# Side-chain changes in a minibinder against a DUF1064 domain-containing protein

The target, a DUF1064 domain-containing protein from Pseudomonadota: MKAGKQNKTEAAYEDSVLKPAMQAGEILWYRFEGVKLRLADNTFYTPDYAVMRADGAIEVHEVKGHWMDDARVKIKVAAEQYPFRFIAVKPLPKKRGGGWETEVFS

The starting minibinder, 64 residues long: QLLNFLALIREVIDEVGTDDIEALGEELQRLYGINPDDEDEPEDADVYMSLETFEELVRAVRAR

Folding the sequences together gives this model.
Amino acid sequence: MKAGKQNKTEAAYEDSVLKPAMQAGEILWYRFEGVKLRLADNTFYTPDYAVMRADGAIEVHEVKGHWMDDARVKIKVAAEQYPFRFIAVKPLPKKRGGGWETEVFS
Amino acid sequence: QLLNFLALIREVIDEVGTDDIEALGEELQRLYGINPDDEDEPEDADVYMSLETFEELVRAVRAR
């Protein structure tokens, strides 16, 4: 299994959120496209990031530049099947304060 | 009911008693359906990761 290429939004999330969280000890590990999840027979889902928090929980972080309904389907289906926390994050424009908007699916 | 993966990995490490990543992966596959194997995607496994990724994860657990 090989990771694909990060896009600019994913790299920004990693640099502004994941790396600082590692430095602060809030997360212990992350990997871009580090896990692949089976959703059905011959049907798989590779989230943007797999993350392990300091309390031991595994999280899936989906980085969305633009929300599309089909993207929500995969994360919702996965959240019903796996004992992980599933979140999606979307960048906020600078004029709205910047940062990231979070939606939790689990 | 989130899985406490840190505790799970520590338990497996203690049970296997070695740094042998393949032995740890086999035990995790047996107990939890986690397959850290780059070359195979068995029909029964639910979670897949590369061996390199699994090694990183185990190291992160041990560093704690």

## The site

The binder lay across several strands and loops of the target. Its N-terminal loop and first helix met target Gly56, Ile58, Pro83 and Phe84. Binder residues 46 to 48 made backbone hydrogen bonds with the target strand running from Lys36 to Arg38, and the binder's third helix covered target Leu28, Trp29, Arg31 and Met52.

All structures and binding outcomes here are computed estimates, not measurements. Each variant was built from and compared with the best design at that point, called the parent.

## Phenylalanine in place of Leu3, aspartate in place of Tyr48

Binder Leu3, in the N-terminal loop, rested on target Pro83, while Tyr48, in the binder's pairing strand, lay against target Lys36 and Phe44. Mutating both gave a predicted loss, and the parent was kept.

Phe3 reached further, to target Ile58 and Phe84, but Asp48 retained only the backbone hydrogen bond to Lys36. Aspartate generally suits strands poorly, which may have mattered, although the two effects were not separated.

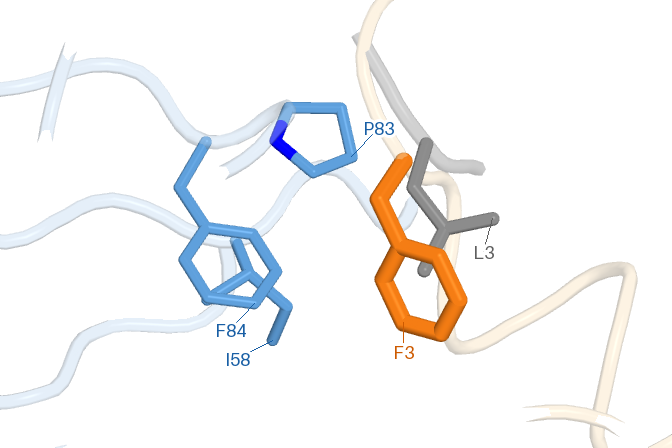
Phenylalanine in place of Leu3 near target Ile58, Pro83 and Phe84, with the old side chain gray, the new one orange and target residues blue. Throughout, dashed lines are the polar contacts of just the one model drawn; the description keeps to bonds found in a majority of the models.

## Methionine in place of Leu6, alanine in place of Thr53

In the binder's first helix, Leu6 touched target Leu28; in its third, Thr53 touched target Trp29, Arg31 and Gly34. Predicted affinity rose, and both mutations were carried forward.

Met6 packed against Gly56 as well as Leu28. Ala53 touched only Arg31, which now formed a salt bridge with binder Glu52. Methionine's flexibility or alanine's preference for helices could account for the gain.

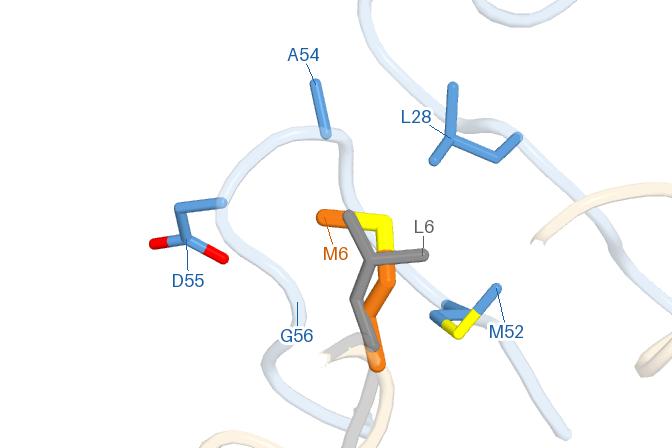
Methionine in place of Leu6, with target Leu28, Met52 and Gly56.

## Proline in place of Val47, arginine in place of Leu57, methionine in place of Ala60, isoleucine in place of Val61

Binder Val47 sat in the pairing strand against target Leu37, Tyr82 and Phe84. Along the third helix, Leu57 contacted target Trp29 and Met52, Ala60 skimmed the same patch, and Val61 met Met52. The predicted loss was large, and the variant was dropped.

No reliable binding arrangement emerged, so new contacts could not be assigned. Plausible causes include proline, which lacks a backbone NH and distorts strands, and arginine, which brought charge to a nonpolar position.

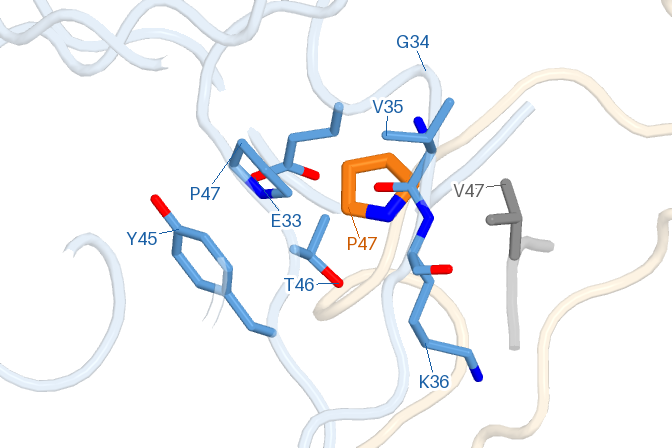
Proline in place of Val47, overlaid on the parent's pose beside target Gly34, Val35 and Lys36.

## Aspartate in place of Pro42, proline in place of Glu43

These binder loop residues lay near target Arg38: Pro42 grazed it, and Glu43 hydrogen-bonded to it through the backbone. Predicted affinity was essentially unchanged, so the parent stayed.

Asp42 made no lasting contact, and Pro43 preserved the hydrogen bond. A bond made by the backbone can survive a very different side chain, which probably explains the tolerance.

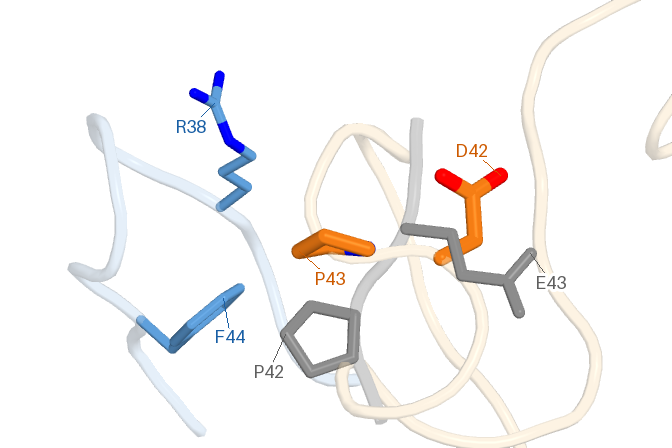
Proline in place of Glu43 and aspartate in place of Pro42, with target Arg38 and Phe44.

## Isoleucine in place of Ala60

From the binder's third helix, Ala60 only just reached target Leu28, Trp29 and Met52. This single mutation produced a predicted gain and entered the parent.

Ile60 packed against Leu28 and Trp29, and binder Glu56 gained a hydrogen bond to Trp29, although binder Met49 and Val61 lost some packing. The larger aliphatic side chain likely covered nonpolar surface that a methyl group had left open.

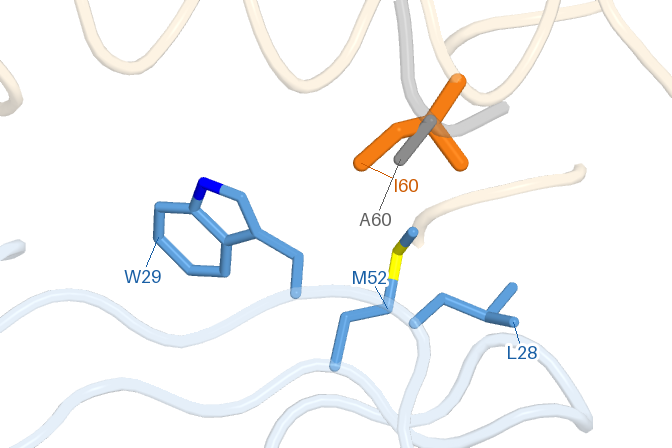
Isoleucine in place of Ala60, with target Leu28, Trp29 and Met52.

## Arginine in place of Leu2

Near the binder's N-terminus, Leu2 lay on target Ala57, Phe84 and Arg85. There was no clear predicted gain or loss, and leucine was retained.

Arg2 still touched Phe84 and Arg85, despite the latter's like charge. Its long aliphatic stem may have stood in for leucine.

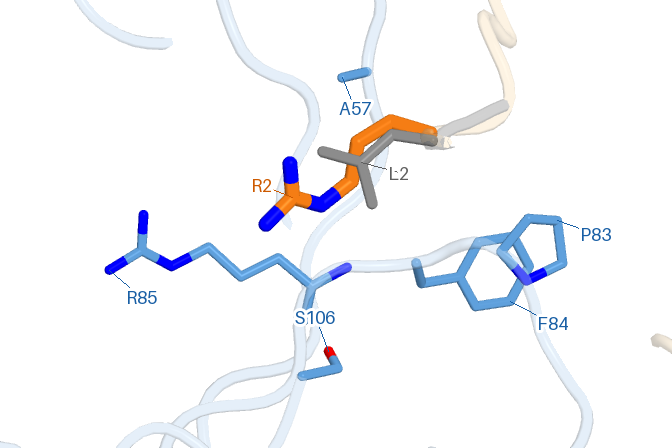
Arginine in place of Leu2, with target Ala57, Phe84 and Arg85.

## Leucine in place of Phe5

Phe5, in the binder's first helix, leaned on target Ile58 and made a backbone hydrogen bond with target Gly56. Predicted affinity was higher with leucine, and this variant became the parent.

Leu5 kept those contacts and added target Met52. Nearby, binder Leu3 gained packing and a backbone hydrogen bond with Ile58. The smaller side chain seems to have let the whole segment settle closer.

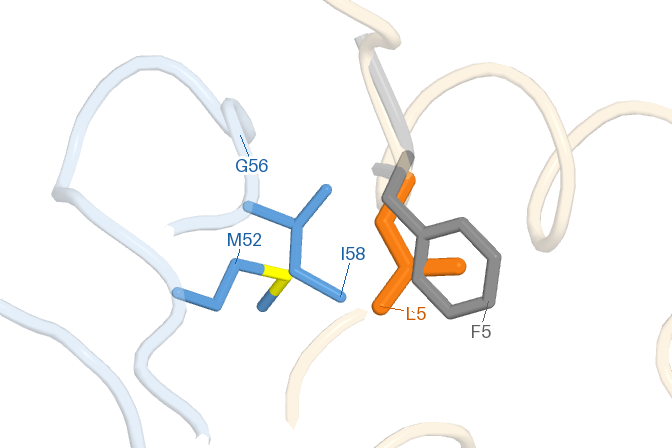
Leucine in place of Phe5, with target Met52, Gly56 and Ile58.

## Valine in place of Tyr48, phenylalanine in place of Ile60

In this parent, Tyr48 touched target Lys36 and Phe44 and hydrogen-bonded to target Arg38, while Ile60 covered target Leu28 and Trp29. Predicted affinity fell sharply, and neither mutation was kept.

Val48 preserved the strand pairing, but its side chain met target Met1 instead. Phe60 held Leu28 and lost Trp29. A rigid ring may fit that patch less well than isoleucine, though valine could also have contributed.

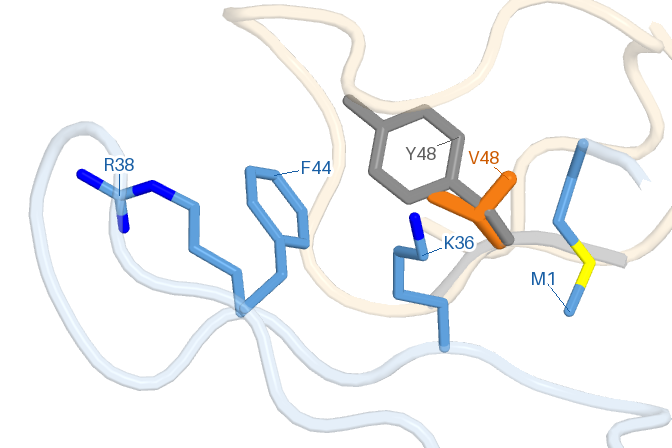
Valine in place of Tyr48, with target Met1, Lys36, Arg38 and Phe44.

## Tyrosine in place of Met6, leucine in place of Asp37, glutamate in place of Asp46, phenylalanine in place of Ser50

Binder Met6 touched target Leu28 and Gly56. Among the binder's loop residues, Asp37 made a backbone hydrogen bond with target Met1, Asp46 engaged target Arg38 and Tyr82, and Ser50 brushed target Met1 and Arg31. A large predicted loss left the parent in place.

Tyr6 added target Met52, Glu46 formed a salt bridge with Arg38, and Phe50 lay on target Met1 and Ala3. However, binder positions 37 and 38 lost their backbone bonds to Met1. These contacts identify no single cause, but they show that added packing need not raise predicted affinity.

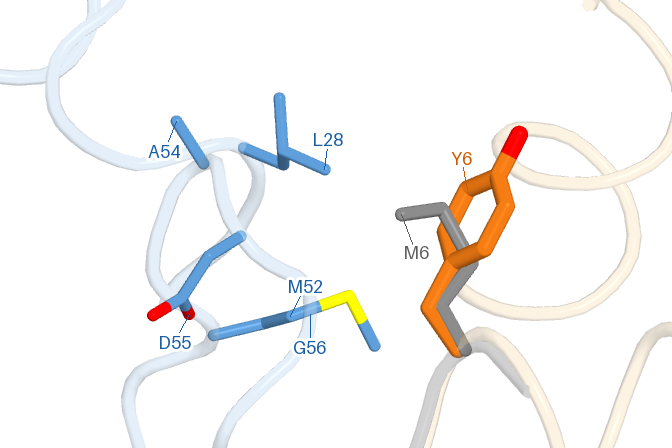
Tyrosine in place of Met6, with target Leu28, Met52 and Gly56.

## Alanine in place of Leu8

Leu8, in the binder's first helix, had no persistent contact with the target. Predicted affinity held level, and the parent was unchanged.

Ala8 also stayed clear of the target, presumably why it mattered little despite some shifts in contacts elsewhere.

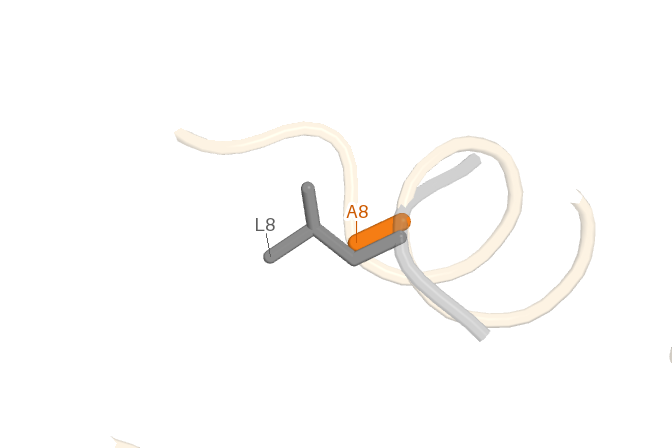
Alanine in place of Leu8, with no target residue near enough to draw.

## Asparagine in place of Tyr48

Binder Tyr48, whose side chain met target Lys36, Arg38 and Phe44, was now mutated alone. Predicted affinity was about the same, and tyrosine stayed.

Asn48 kept only the backbone hydrogen bond to Lys36, suggesting that strand pairing mattered more here than the ring. Losing the ring was therefore unlikely to explain the aspartate and valine variants; those particular replacements, or their companion mutations, were more probable causes.

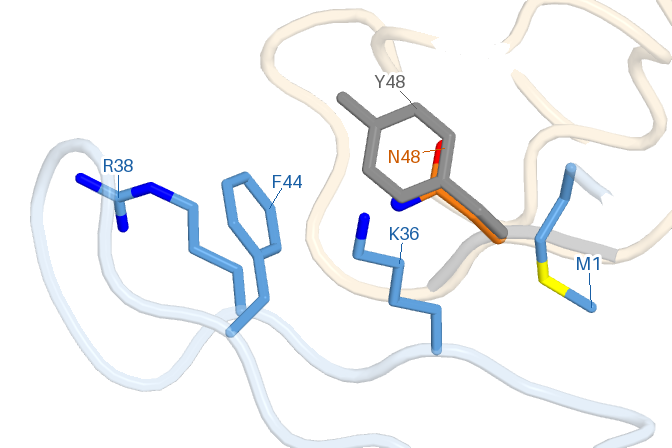
Asparagine in place of Tyr48, with target Lys36, Arg38 and Phe44.

## Tryptophan in place of Gln1, tyrosine in place of Leu5

The binder's terminal Gln1 made glancing contact with target Pro83, and Leu5 nestled against target Met52 and Ile58. Predicted affinity was much lower, so the pair was discarded.

Trp1 packed against Pro83. Tyr5 exchanged Met52 for target Phe84, while binder Leu3 lost its hold on Ile58 and Phe84. This resembled the arrangement with Phe5 and suggests that a ring here displaces the neighboring loop, although tryptophan's share is unknown.

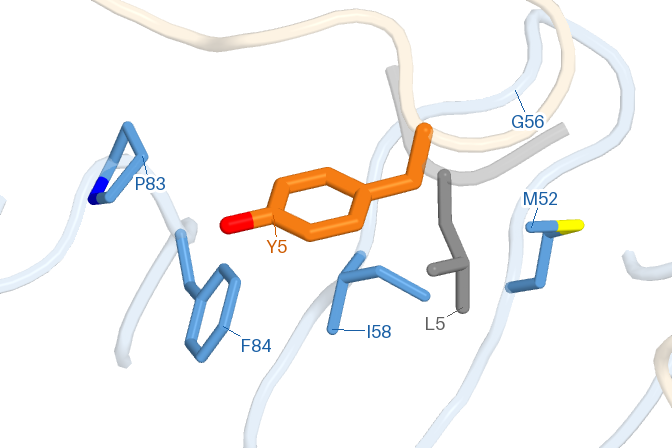
Tyrosine in place of Leu5, with target Met52, Ile58 and Phe84.

## Leucine in place of Asp37, tyrosine in place of Asp40, aspartate in place of Glu56, valine in place of Arg64

In the binder's loops, Asp37 bonded to the backbone of target Met1, Asp40 formed a salt bridge with target Lys36, and Arg64 touched target Leu28. Glu56 reached from the third helix to target Trp29 and Arg31. The combination brought a large predicted loss and was not retained.

Leu37 and Tyr40 made no stable contacts, Val64 scarcely reached Leu28, and Asp56 kept the Arg31 salt bridge without the Trp29 hydrogen bond. Binder Leu3 and Leu5 also lost packing, so the cost may have been cumulative.

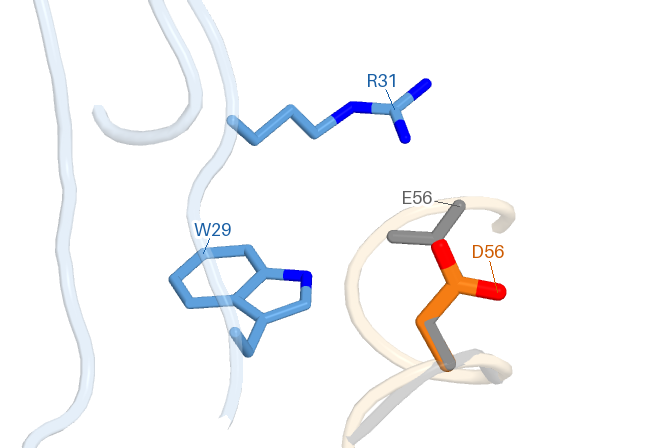
Aspartate in place of Glu56, with target Trp29 and Arg31.

## Tyrosine in place of Leu2

Binder Leu2 rested on target Phe84 and Arg85. With tyrosine, predicted affinity hardly moved, and the parent stood.

Tyr2 added packing with target Pro83 and a hydrogen bond to target Ser106. Together with the arginine result, this suggests a permissive position at the edge of the interface.

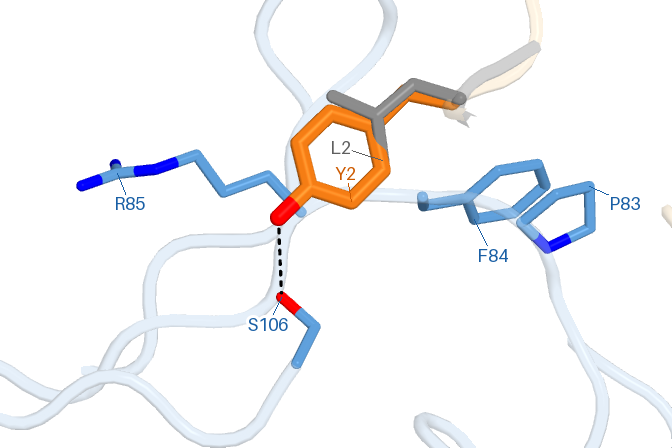
Tyrosine in place of Leu2, with target Pro83, Phe84, Arg85 and Ser106.

## Tyrosine in place of Leu57

Leu57 projected from the binder's third helix onto target Trp29 and Met52. Predicted affinity fell steeply with this mutation alone, and leucine was kept.

Tyr57 extended to target Ile58, but binder Leu3, Leu5 and Met6 lost packing with target Ile58, Met52 and Leu28, respectively. The bulky ring probably crowded the N-terminal segment, which shared this surface.

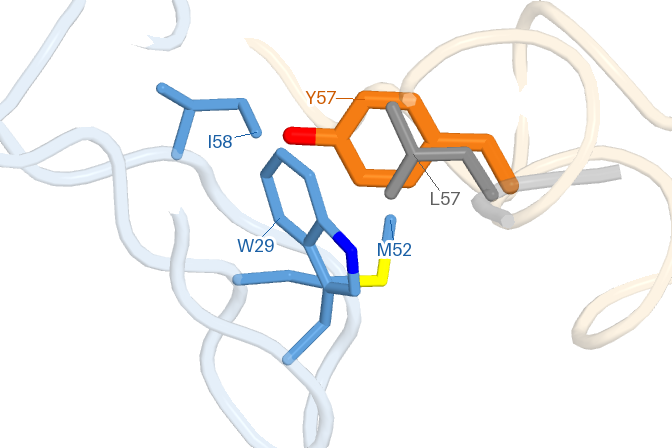
Tyrosine in place of Leu57, with target Trp29, Met52 and Ile58.

## Phenylalanine in place of Leu3, alanine in place of Leu8, serine in place of Thr18 and of Asp37

Binder Leu3 touched target Ile58, Pro83 and Phe84, and Asp37 bonded to the backbone of target Met1. Leu8 and the loop residue Thr18 had no regular target contact. Predicted affinity rose, and all four mutations passed into the parent.

Phe3 kept Pro83 and Phe84 but gave up Ile58, Ser37 preserved the backbone bond, and Ala8 and Ser18 remained off the interface. Binder Val47 gained packing with Phe84. The contacts do not readily explain the gain: Ala8 alone had been neutral, and Phe3 had earlier accompanied Asp48 in a predicted loss.

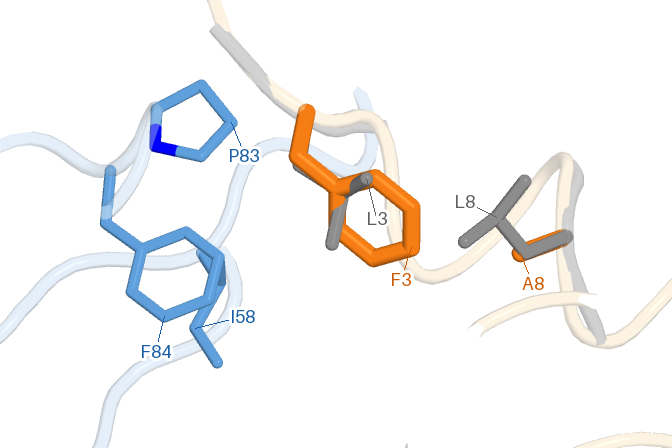
Phenylalanine in place of Leu3 and alanine in place of Leu8, with target Ile58, Pro83 and Phe84.

## Leucine in place of Ala53, aspartate in place of Glu56

On the binder's third helix, Ala53 touched target Arg31, while Glu56 paired with that arginine and hydrogen-bonded to target Trp29. Predicted affinity was lower, and the parent was retained.

Leu53 spread onto target Trp29 and Gly34, much as threonine had. Asp56 again kept the salt bridge and lost the hydrogen bond. Aspartate was probably too short to serve both partners, though bulk at position 53 may also have been costly.

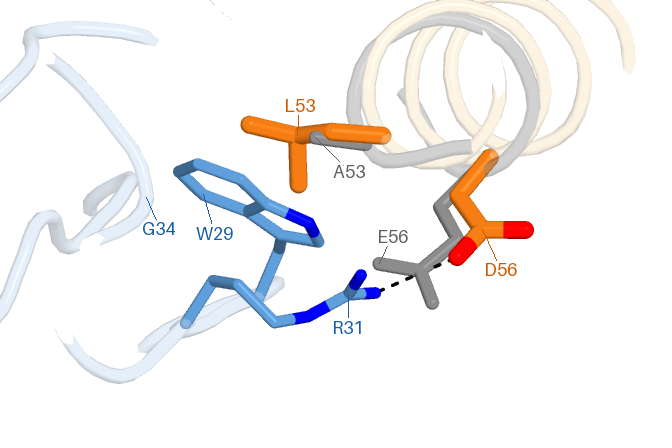
Leucine in place of Ala53 and aspartate in place of Glu56, with target Trp29 and Arg31.

## What this target wants from a binder

The best design overall carried Phe3, Leu5, Met6, Ala8, Ser18, Ser37, Ala53 and Ile60. Its predicted affinity was far higher than that of the start, and its interface was modelled with confidence.

Its sequence: QLFNLMAAIREVIDEVGSDDIEALGEELQRLYGINPSDEDEPEDADVYMSLEAFEELVRIVRAR

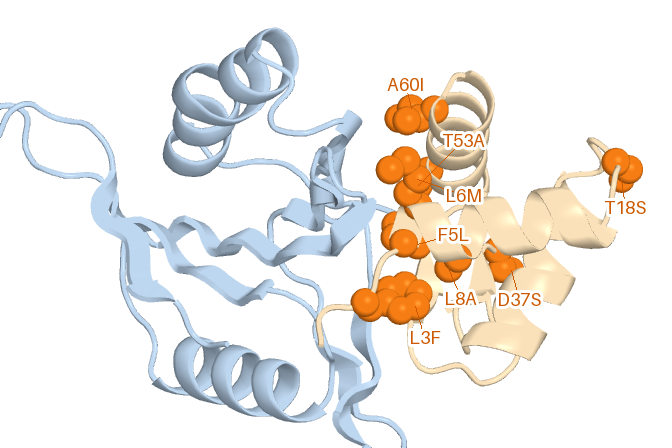
The final complex, with the target pale blue, the binder pale orange and side chains that differ from the start as orange spheres.

The predictions favor medium-sized, nonaromatic hydrophobic side chains over target Leu28, Trp29, Met52 and Ile58. Single mutations support binder Leu5, Leu57 and Ile60, whereas Met6 was favored only together with a small Ala53. Beside this patch, the preferred designs placed binder Glu52 and Glu56 against target Arg31, with Glu56 long enough to reach Trp29 too.

They also favor keeping the backbone hydrogen bonds from binder positions 3, 5 and 6 to target Pro83 and Gly56, and from positions 46 and 48 to target Arg38 and Lys36. Nonpolar side chains at binder positions 3 and 47 complete the packing around target Phe84. Positions 2 and 8 appear tolerant, and position 48 accepted asparagine.

The predictions argue against aromatic rings at binder positions 5 and 57. Less certainly, because these came with other mutations, they disfavor phenylalanine at 60, arginine at 57, proline at 47, aspartate at 56 and leucine at 37.